# Mutating a minibinder against the regulatory protein zeste

Target, zeste from Diabrotica virgifera virgifera (possibly a single domain): MSKSVLNGTKIIILKEIRDKKAILFGSFSDKLTKKDKIECWKTVHQKSTSLGLVPPNKDWTYSRDVFWQNLKKTTMKKVDNRRKTGSGGGTDSKFTEMDN

Starting binder, 94 residues: SEELEKILEEIKDLVEDILEFVEEIEKRGGGGLPPEAQKENIRTDKILIEVLIPIAESMIDEAEDDPEIKKQAKKQIKLLKKMRKILKKILKNN

Predicted starting complex, target first:
Amino acid sequence: MSKSVLNGTKIIILKEIRDKKAILFGSFSDKLTKKDKIECWKTVHQKSTSLGLVPPNKDWTYSRDVFWQNLKKTTMKKVDNRRKTGSGGGTDSKFTEMDN
Amino acid sequence: SEELEKILEEIKDLVEDILEFVEEIEKRGGGGLPPEAQKENIRTDKILIEVLIPIAESMIDEAEDDPEIKKQAKKQIKLLKKMRKILKKILKNN
Repeated sequence: MSKSVLNGTKIIILKEIRDKKAILFGSFSDKLTKKDKIECWKTVHQKSTSLGLVPPNKDWTYSRDVFWQNLKKTTMKKVDNRRKTGSGGGTDSKFTEMDN
Repeated sequence: SEELEKILEEIKDLVEDILEFVEEIEKRGGGGLPPEAQKENIRTDKILIEVLIPIAESMIDEAEDDPEIKKQAKKQIKLLKKMRKILKKILKNN
């Protein structure tokens, strides 16, 4: 897959994640359950596999725990390298338990 | 190329959606602390901005012979960097 095609595929998945961010990353409530978040990650995962970003033999947890976390680590690594300005709180994206 | 034009259009769409969110927050959050759920929405879009900047920068490198794609990619990077500063300030102040 060429660099351009890979980047285009990533952007499509980023749009999908953003469209669903209120569910994927929202706080639990009567209207937002763990099942709702799982079903939403399954949808993102199905699209990711259909686009070739994620191996089709992985289940939906791969998209949440490996793909998304690796994207976050890459952006956090860039921010950490520029920590001279004292933005230390920006690296606390460590989600508790199973929500990312 | 047609691939780069398609990718640029996808970037422009995503940037537009993020910009609408940032403008809405800026108008409403003129000094107040956003709710915790709103902080997660802000953090998510900041992550997306941080991923989009290097992608758009790589398009400038790949669009060596296409000044229009370069121009549009540079425009998106400028918007992304401006939004990054706004969201960083909002998160830092609260």

The site is mostly helical, with nonpolar target residues I11, L14, F25 and W68 alongside the positively charged K15, R18 and K21. The starting binder meets it with helices 1 and 2. All structures and effects described here come from computer prediction, not measurement. Each design is made from the best one so far, the incumbent, and compared with it.

1. Q: Binder D45, in helix 2, forms salt bridges with target R18 and K21. What does D45A do?

A: The modelled interaction gets far weaker, and the starting binder remains the incumbent. The mutant cannot be placed reliably on the target. Alanine has no charge to offer the two basic residues, which suggests that these salt bridges anchor the helix.

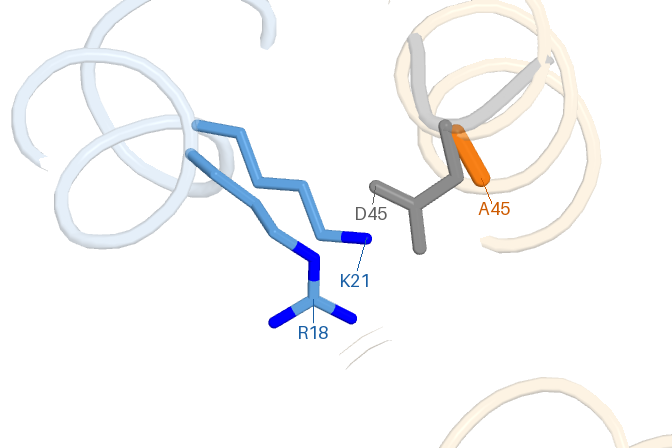
D45A is overlaid on the earlier pose near target R18 and K21, with the old side chain gray, the new one orange and target residues blue. Each close-up shows one of several predicted models, with close polar atoms joined by dashes; only those that persist from model to model count as bonds in the text.

2. Q: Binder T44, in helix 2, rests against target K21 and F25. How does T44I fare?

A: It is expected to enhance affinity greatly and becomes the incumbent. I44 keeps both contacts and also reaches target W68. A larger, wholly nonpolar side chain probably suits these aromatic rings better than threonine with its hydroxyl.

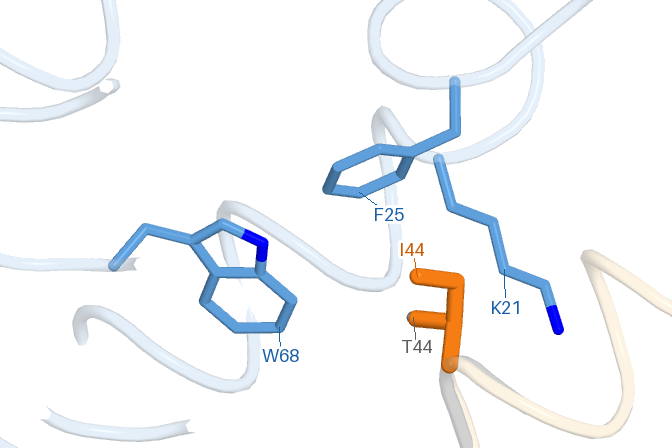
T44I is shown with target K21, F25 and W68.

3. Q: In binder helix 2, E50 contacts target T75, while L52 grazes target I11 and L14. What follows from E50N+L52I?

A: Predicted affinity drops sharply, and neither mutation is kept. No dependable bound arrangement emerges, so contacts cannot explain the loss. The missing charge, the altered branching or both could be responsible.

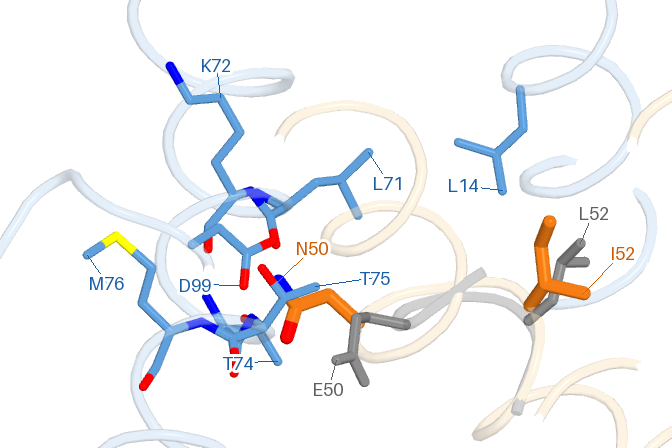
E50N+L52I is overlaid on the earlier pose, with target residues including L14, L71 and T75.

4. Q: Binder K88, in helix 3, has no lasting contact with the target. What is the effect of K88S?

A: The modelled interaction is essentially unchanged, and the incumbent stays. Serine also finds no regular partner, so this position probably contributes little to the interface.

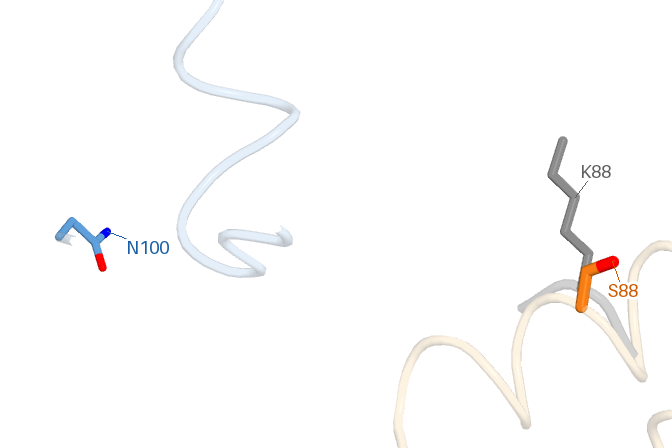
K88S is shown with target N100.

5. Q: Binder I7, in helix 1, lies against target S4 and G8. What happens with I7N?

A: The modelled interaction gets stronger, making this the incumbent. Binder N7 hydrogen-bonds to the backbone and side chain of target S4 and touches target I11. The binder shifts, bringing its E3 against target V5 and its L52 against target L14, while its E62 hydrogen-bonds to the target S4 backbone. A polar partner appears to suit that serine, though the repositioning may also help.

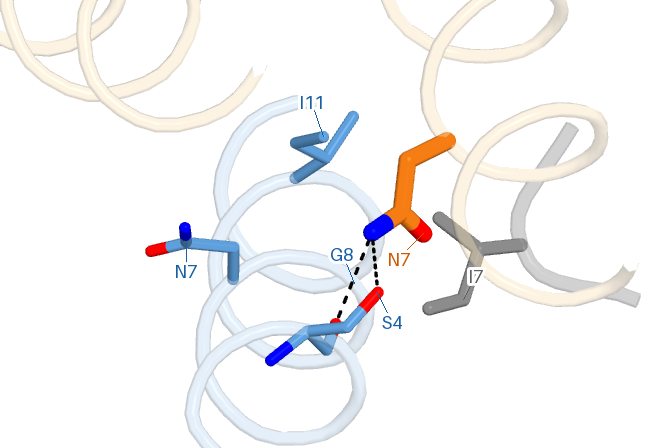
I7N is shown with target S4, N7, G8 and I11.

6. Q: Binder D17, in helix 1, makes a backbone hydrogen bond with target R18 and sits near the like-charged target D19. How does D17E compare?

A: Expected affinity stays level, and the mutation is not adopted. E17 keeps the hydrogen bond and adds a salt bridge to target R18, while a shift gives binder N41 a backbone hydrogen bond with target K21. Target D19 remains close, and its repulsion may limit any benefit.

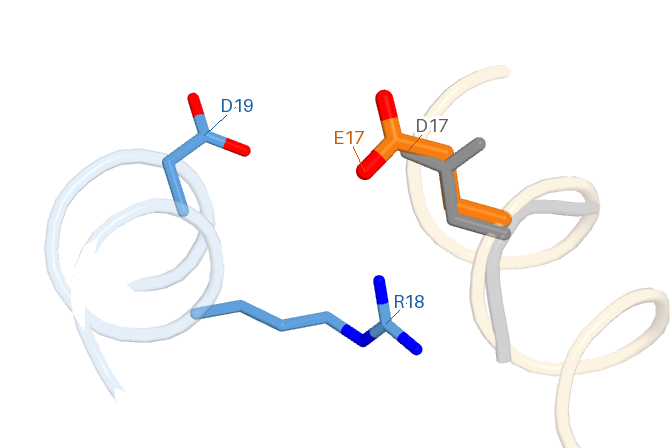
D17E is shown with target R18 and D19.

7. Q: Binder E40, in helix 2, leans on target F25. What does E40H bring?

A: It is expected to reduce affinity, so E40 stays. In a shifted pose, histidine still touches target F25 and adds a hydrogen bond to its backbone. These contacts do not explain the decline, though losing a negative charge near a basic target may matter.

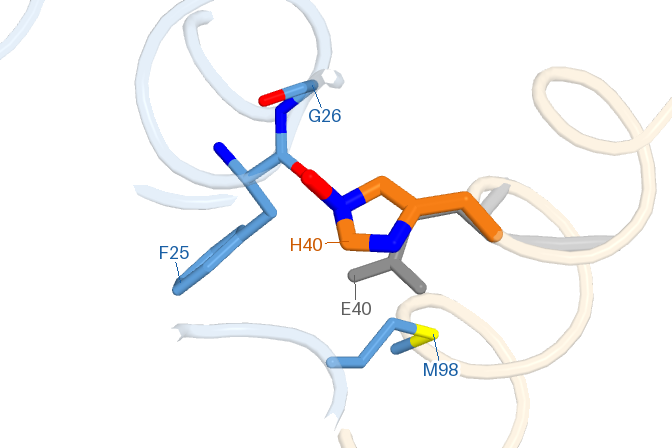
E40H is shown with target F25, G26 and M98, with the old binder overlaid on the new pose.

8. Q: Binder N41, in helix 2, sits against target K21. What comes of N41L?

A: A much weaker modelled interaction rules this design out. The prediction settles on no reliable placement. Leucine is similar in size but lacks the polar amide, so it may be a poor neighbour for the charged lysine.

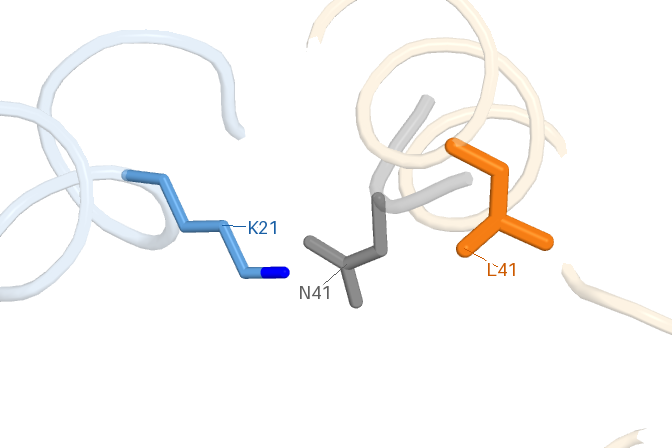
N41L is overlaid on the earlier pose beside target K21.

9. Q: In binder helix 1, D13 forms a salt bridge with target K15, and D17 has its backbone hydrogen bond with target R18, near target D19. What does D13N+D17E do?

A: Predicted affinity hardly moves, and the incumbent holds. The pose changes, N13 has no consistent partner, and binder E10 also loses its salt bridge to target K15. Binder E17, however, now pairs with both target K15 and R18, which may compensate.

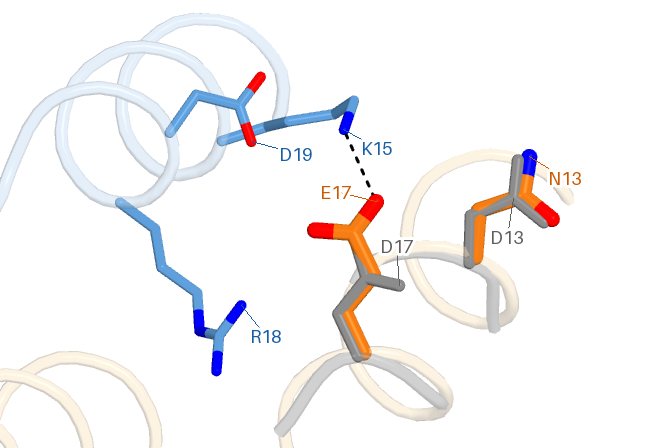
D13N+D17E is shown with target K15, R18 and D19.

10. Q: Binder D13 pairs with target K15, and binder E40 touches target F25. How does D13L+E40L fare?

A: The pair is expected to reduce affinity greatly and is discarded. L13 loses the salt bridge, while L40 stays against target F25. As the binder moves, its I47 trades target K72 for L71, and its L48 leaves target W68. Removing two acids facing a basic surface is a plausible cause, but their shares cannot be separated.

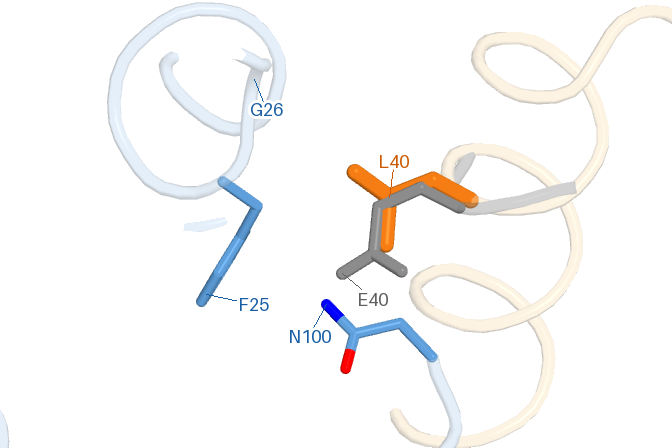
The E40L mutation is shown with target F25, G26 and N100.

11. Q: Binder L48, in helix 2, nestles among target L14, R18 and W68. What is the effect of L48K?

A: The modelled interaction weakens greatly, so leucine stays. Lysine only brushes target L14 and R18. The binder shifts and loses several helix 1 contacts, including the salt bridge from its D13 to target K15, although its D17 gains one to target R18. A positive charge probably fits badly in a largely nonpolar patch beside arginine.

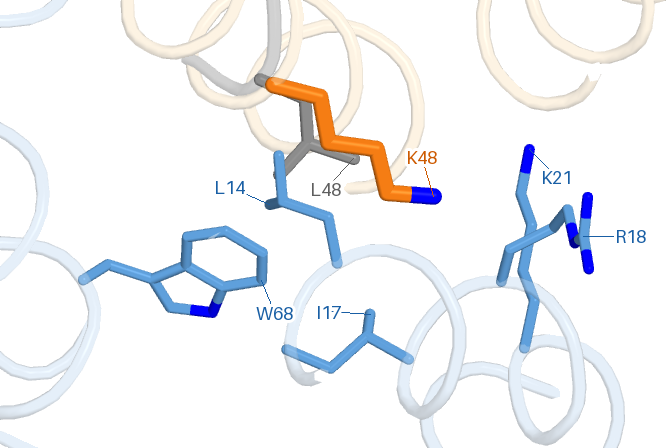
L48K is shown with target L14, I17, R18, K21 and W68, with the old binder overlaid on the new pose.

12. Q: Binder E50, in helix 2, contacts target T75. What happens with E50D?

A: No appreciable change in affinity is expected, and E50 is retained. Aspartate still reaches target T75 in an adjusted pose, suggesting that the length of this acidic side chain matters little.

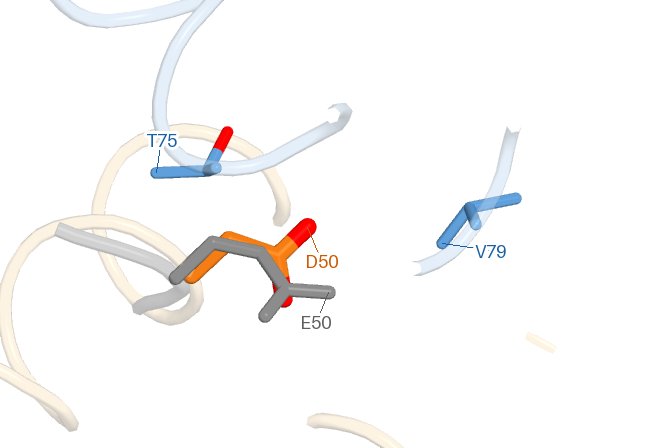
E50D is shown with target T75 and V79.

13. Q: Binder N7 hydrogen-bonds to target S4 and touches target I11, while binder L48 contacts target L14, R18 and W68. What follows from N7T+L48Y?

A: Predicted affinity falls steeply, and the incumbent stands. T7 keeps the bond to the target S4 backbone, loses the one to its side chain and touches target G8. Y48 retains leucine's partners and hydrogen-bonds to the backbones of target L14 and R18. Yet the binder shifts, and its L14, D17 and I44 lose contacts with target L14, R18 and K21, respectively. The bulky ring may displace the helices, but neither mutation is tested alone.

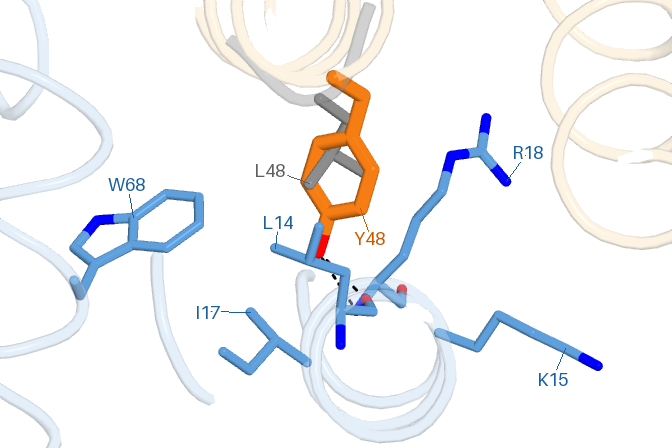
The L48Y mutation is shown with target L14, K15, I17, R18 and W68.

14. Q: Binder I86, in helix 3, makes no persistent target contact. How does I86F compare?

A: The modelled interaction is about as strong as before, and the mutation is left out. Phenylalanine does not engage the target either, presumably because it lies too far away.

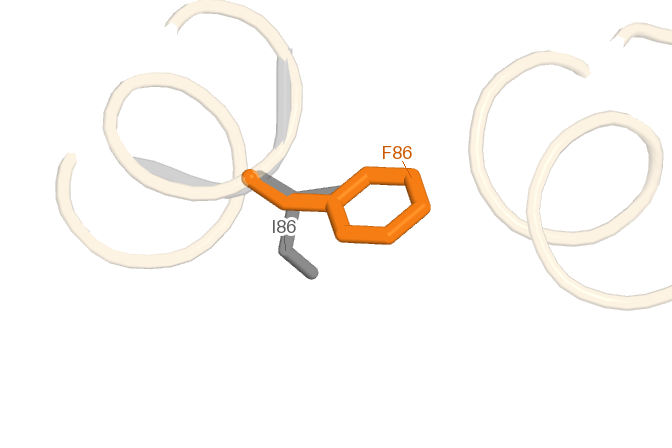
I86F is shown with the old binder overlaid on the new pose and no target residue near enough to draw.

15. Q: In binder helix 2, V51 touches target L14 and L71, while P54 has no regular target partner. What does V51I+P54V do?

A: The pair is expected to enhance affinity, and this design becomes the incumbent. I51 keeps valine's contacts and adds target W68 and T75. V54 meets target K78, and binder E57 gains a salt bridge to target R82. Isoleucine may fill the space better, and removing proline may steady the helix, but the gain cannot be assigned to either alone.

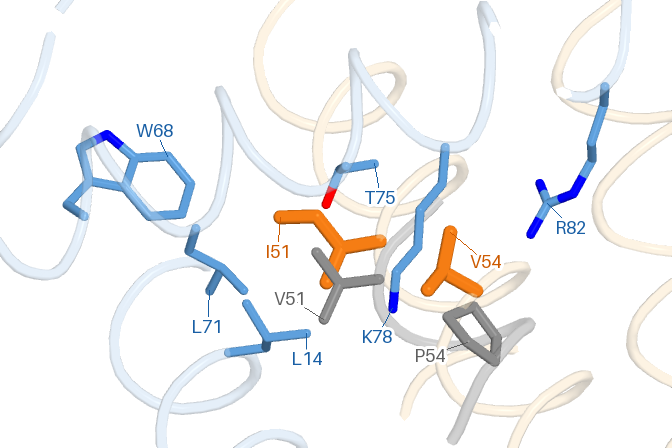
V51I+P54V is shown with target L14, W68, L71, T75, K78 and R82.

16. Q: Binder E10, in helix 1, touches target I11, while binder E40 contacts target F25 and hydrogen-bonds to target N100. What comes of E10L+E40H?

A: Expected affinity is about the same, so neither mutation is kept. L10 lies against target G8, I11 and I12, and H40 touches target F25 and G26 without the bond to N100. Binder D17 gains a salt bridge to target K15, while binder E3 leaves target S4. E10L may offset the cost seen for E40H in design 7, though the incumbent has since changed.

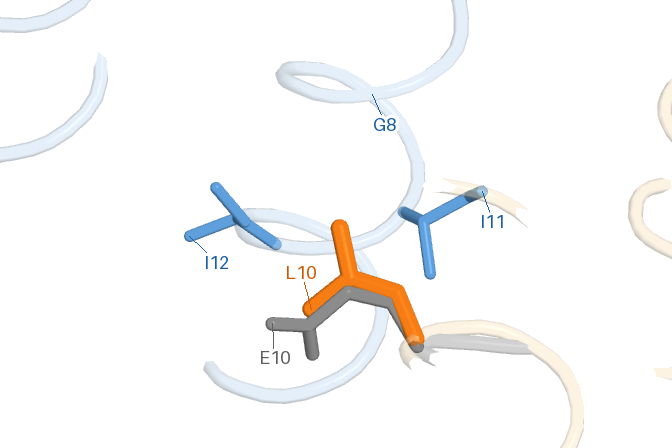
The E10L mutation is shown with target G8, I11 and I12.

The best overall is design 15, which carries I7N+T44I+V51I+P54V. Its interface is confidently predicted, and its modelled interaction is far stronger than that of the starting binder.

Final sequence: SEELEKNLEEIKDLVEDILEFVEEIEKRGGGGLPPEAQKENIRIDKILIEILIVIAESMIDEAEDDPEIKKQAKKQIKLLKKMRKILKKILKNN

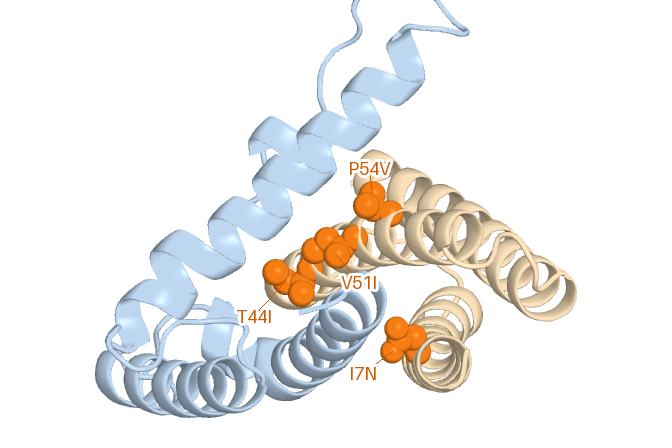
The final complex shows the target in pale blue and the binder in pale orange, with side chains that differ from the start as orange spheres.

The predictions favor a nonpolar ridge along binder helix 2. Isoleucine at 44 covers target K21 and F25, and leucine at 48 fits among target L14, R18 and W68. Isoleucine at 51 and valine at 54, favored as a pair, extend the ridge toward target T75 and K78.

Around that ridge, they favor matched polar groups: aspartate at binder position 45 for target R18 and K21, asparagine at 41 beside target K21, and asparagine at 7 for target S4. Glutamate is the best-supported choice at binder position 40, and either acid serves at 50. The mutations tried in helix 3 make little difference.

The predictions argue against removing the charge at binder position 45, placing leucine at 41 or putting lysine at 48. They also disfavor E50N+L52I, D13L+E40L and N7T+L48Y as pairs. An added hydrogen bond or salt bridge does not always raise predicted affinity, so each is best judged together with what happens across the rest of the interface.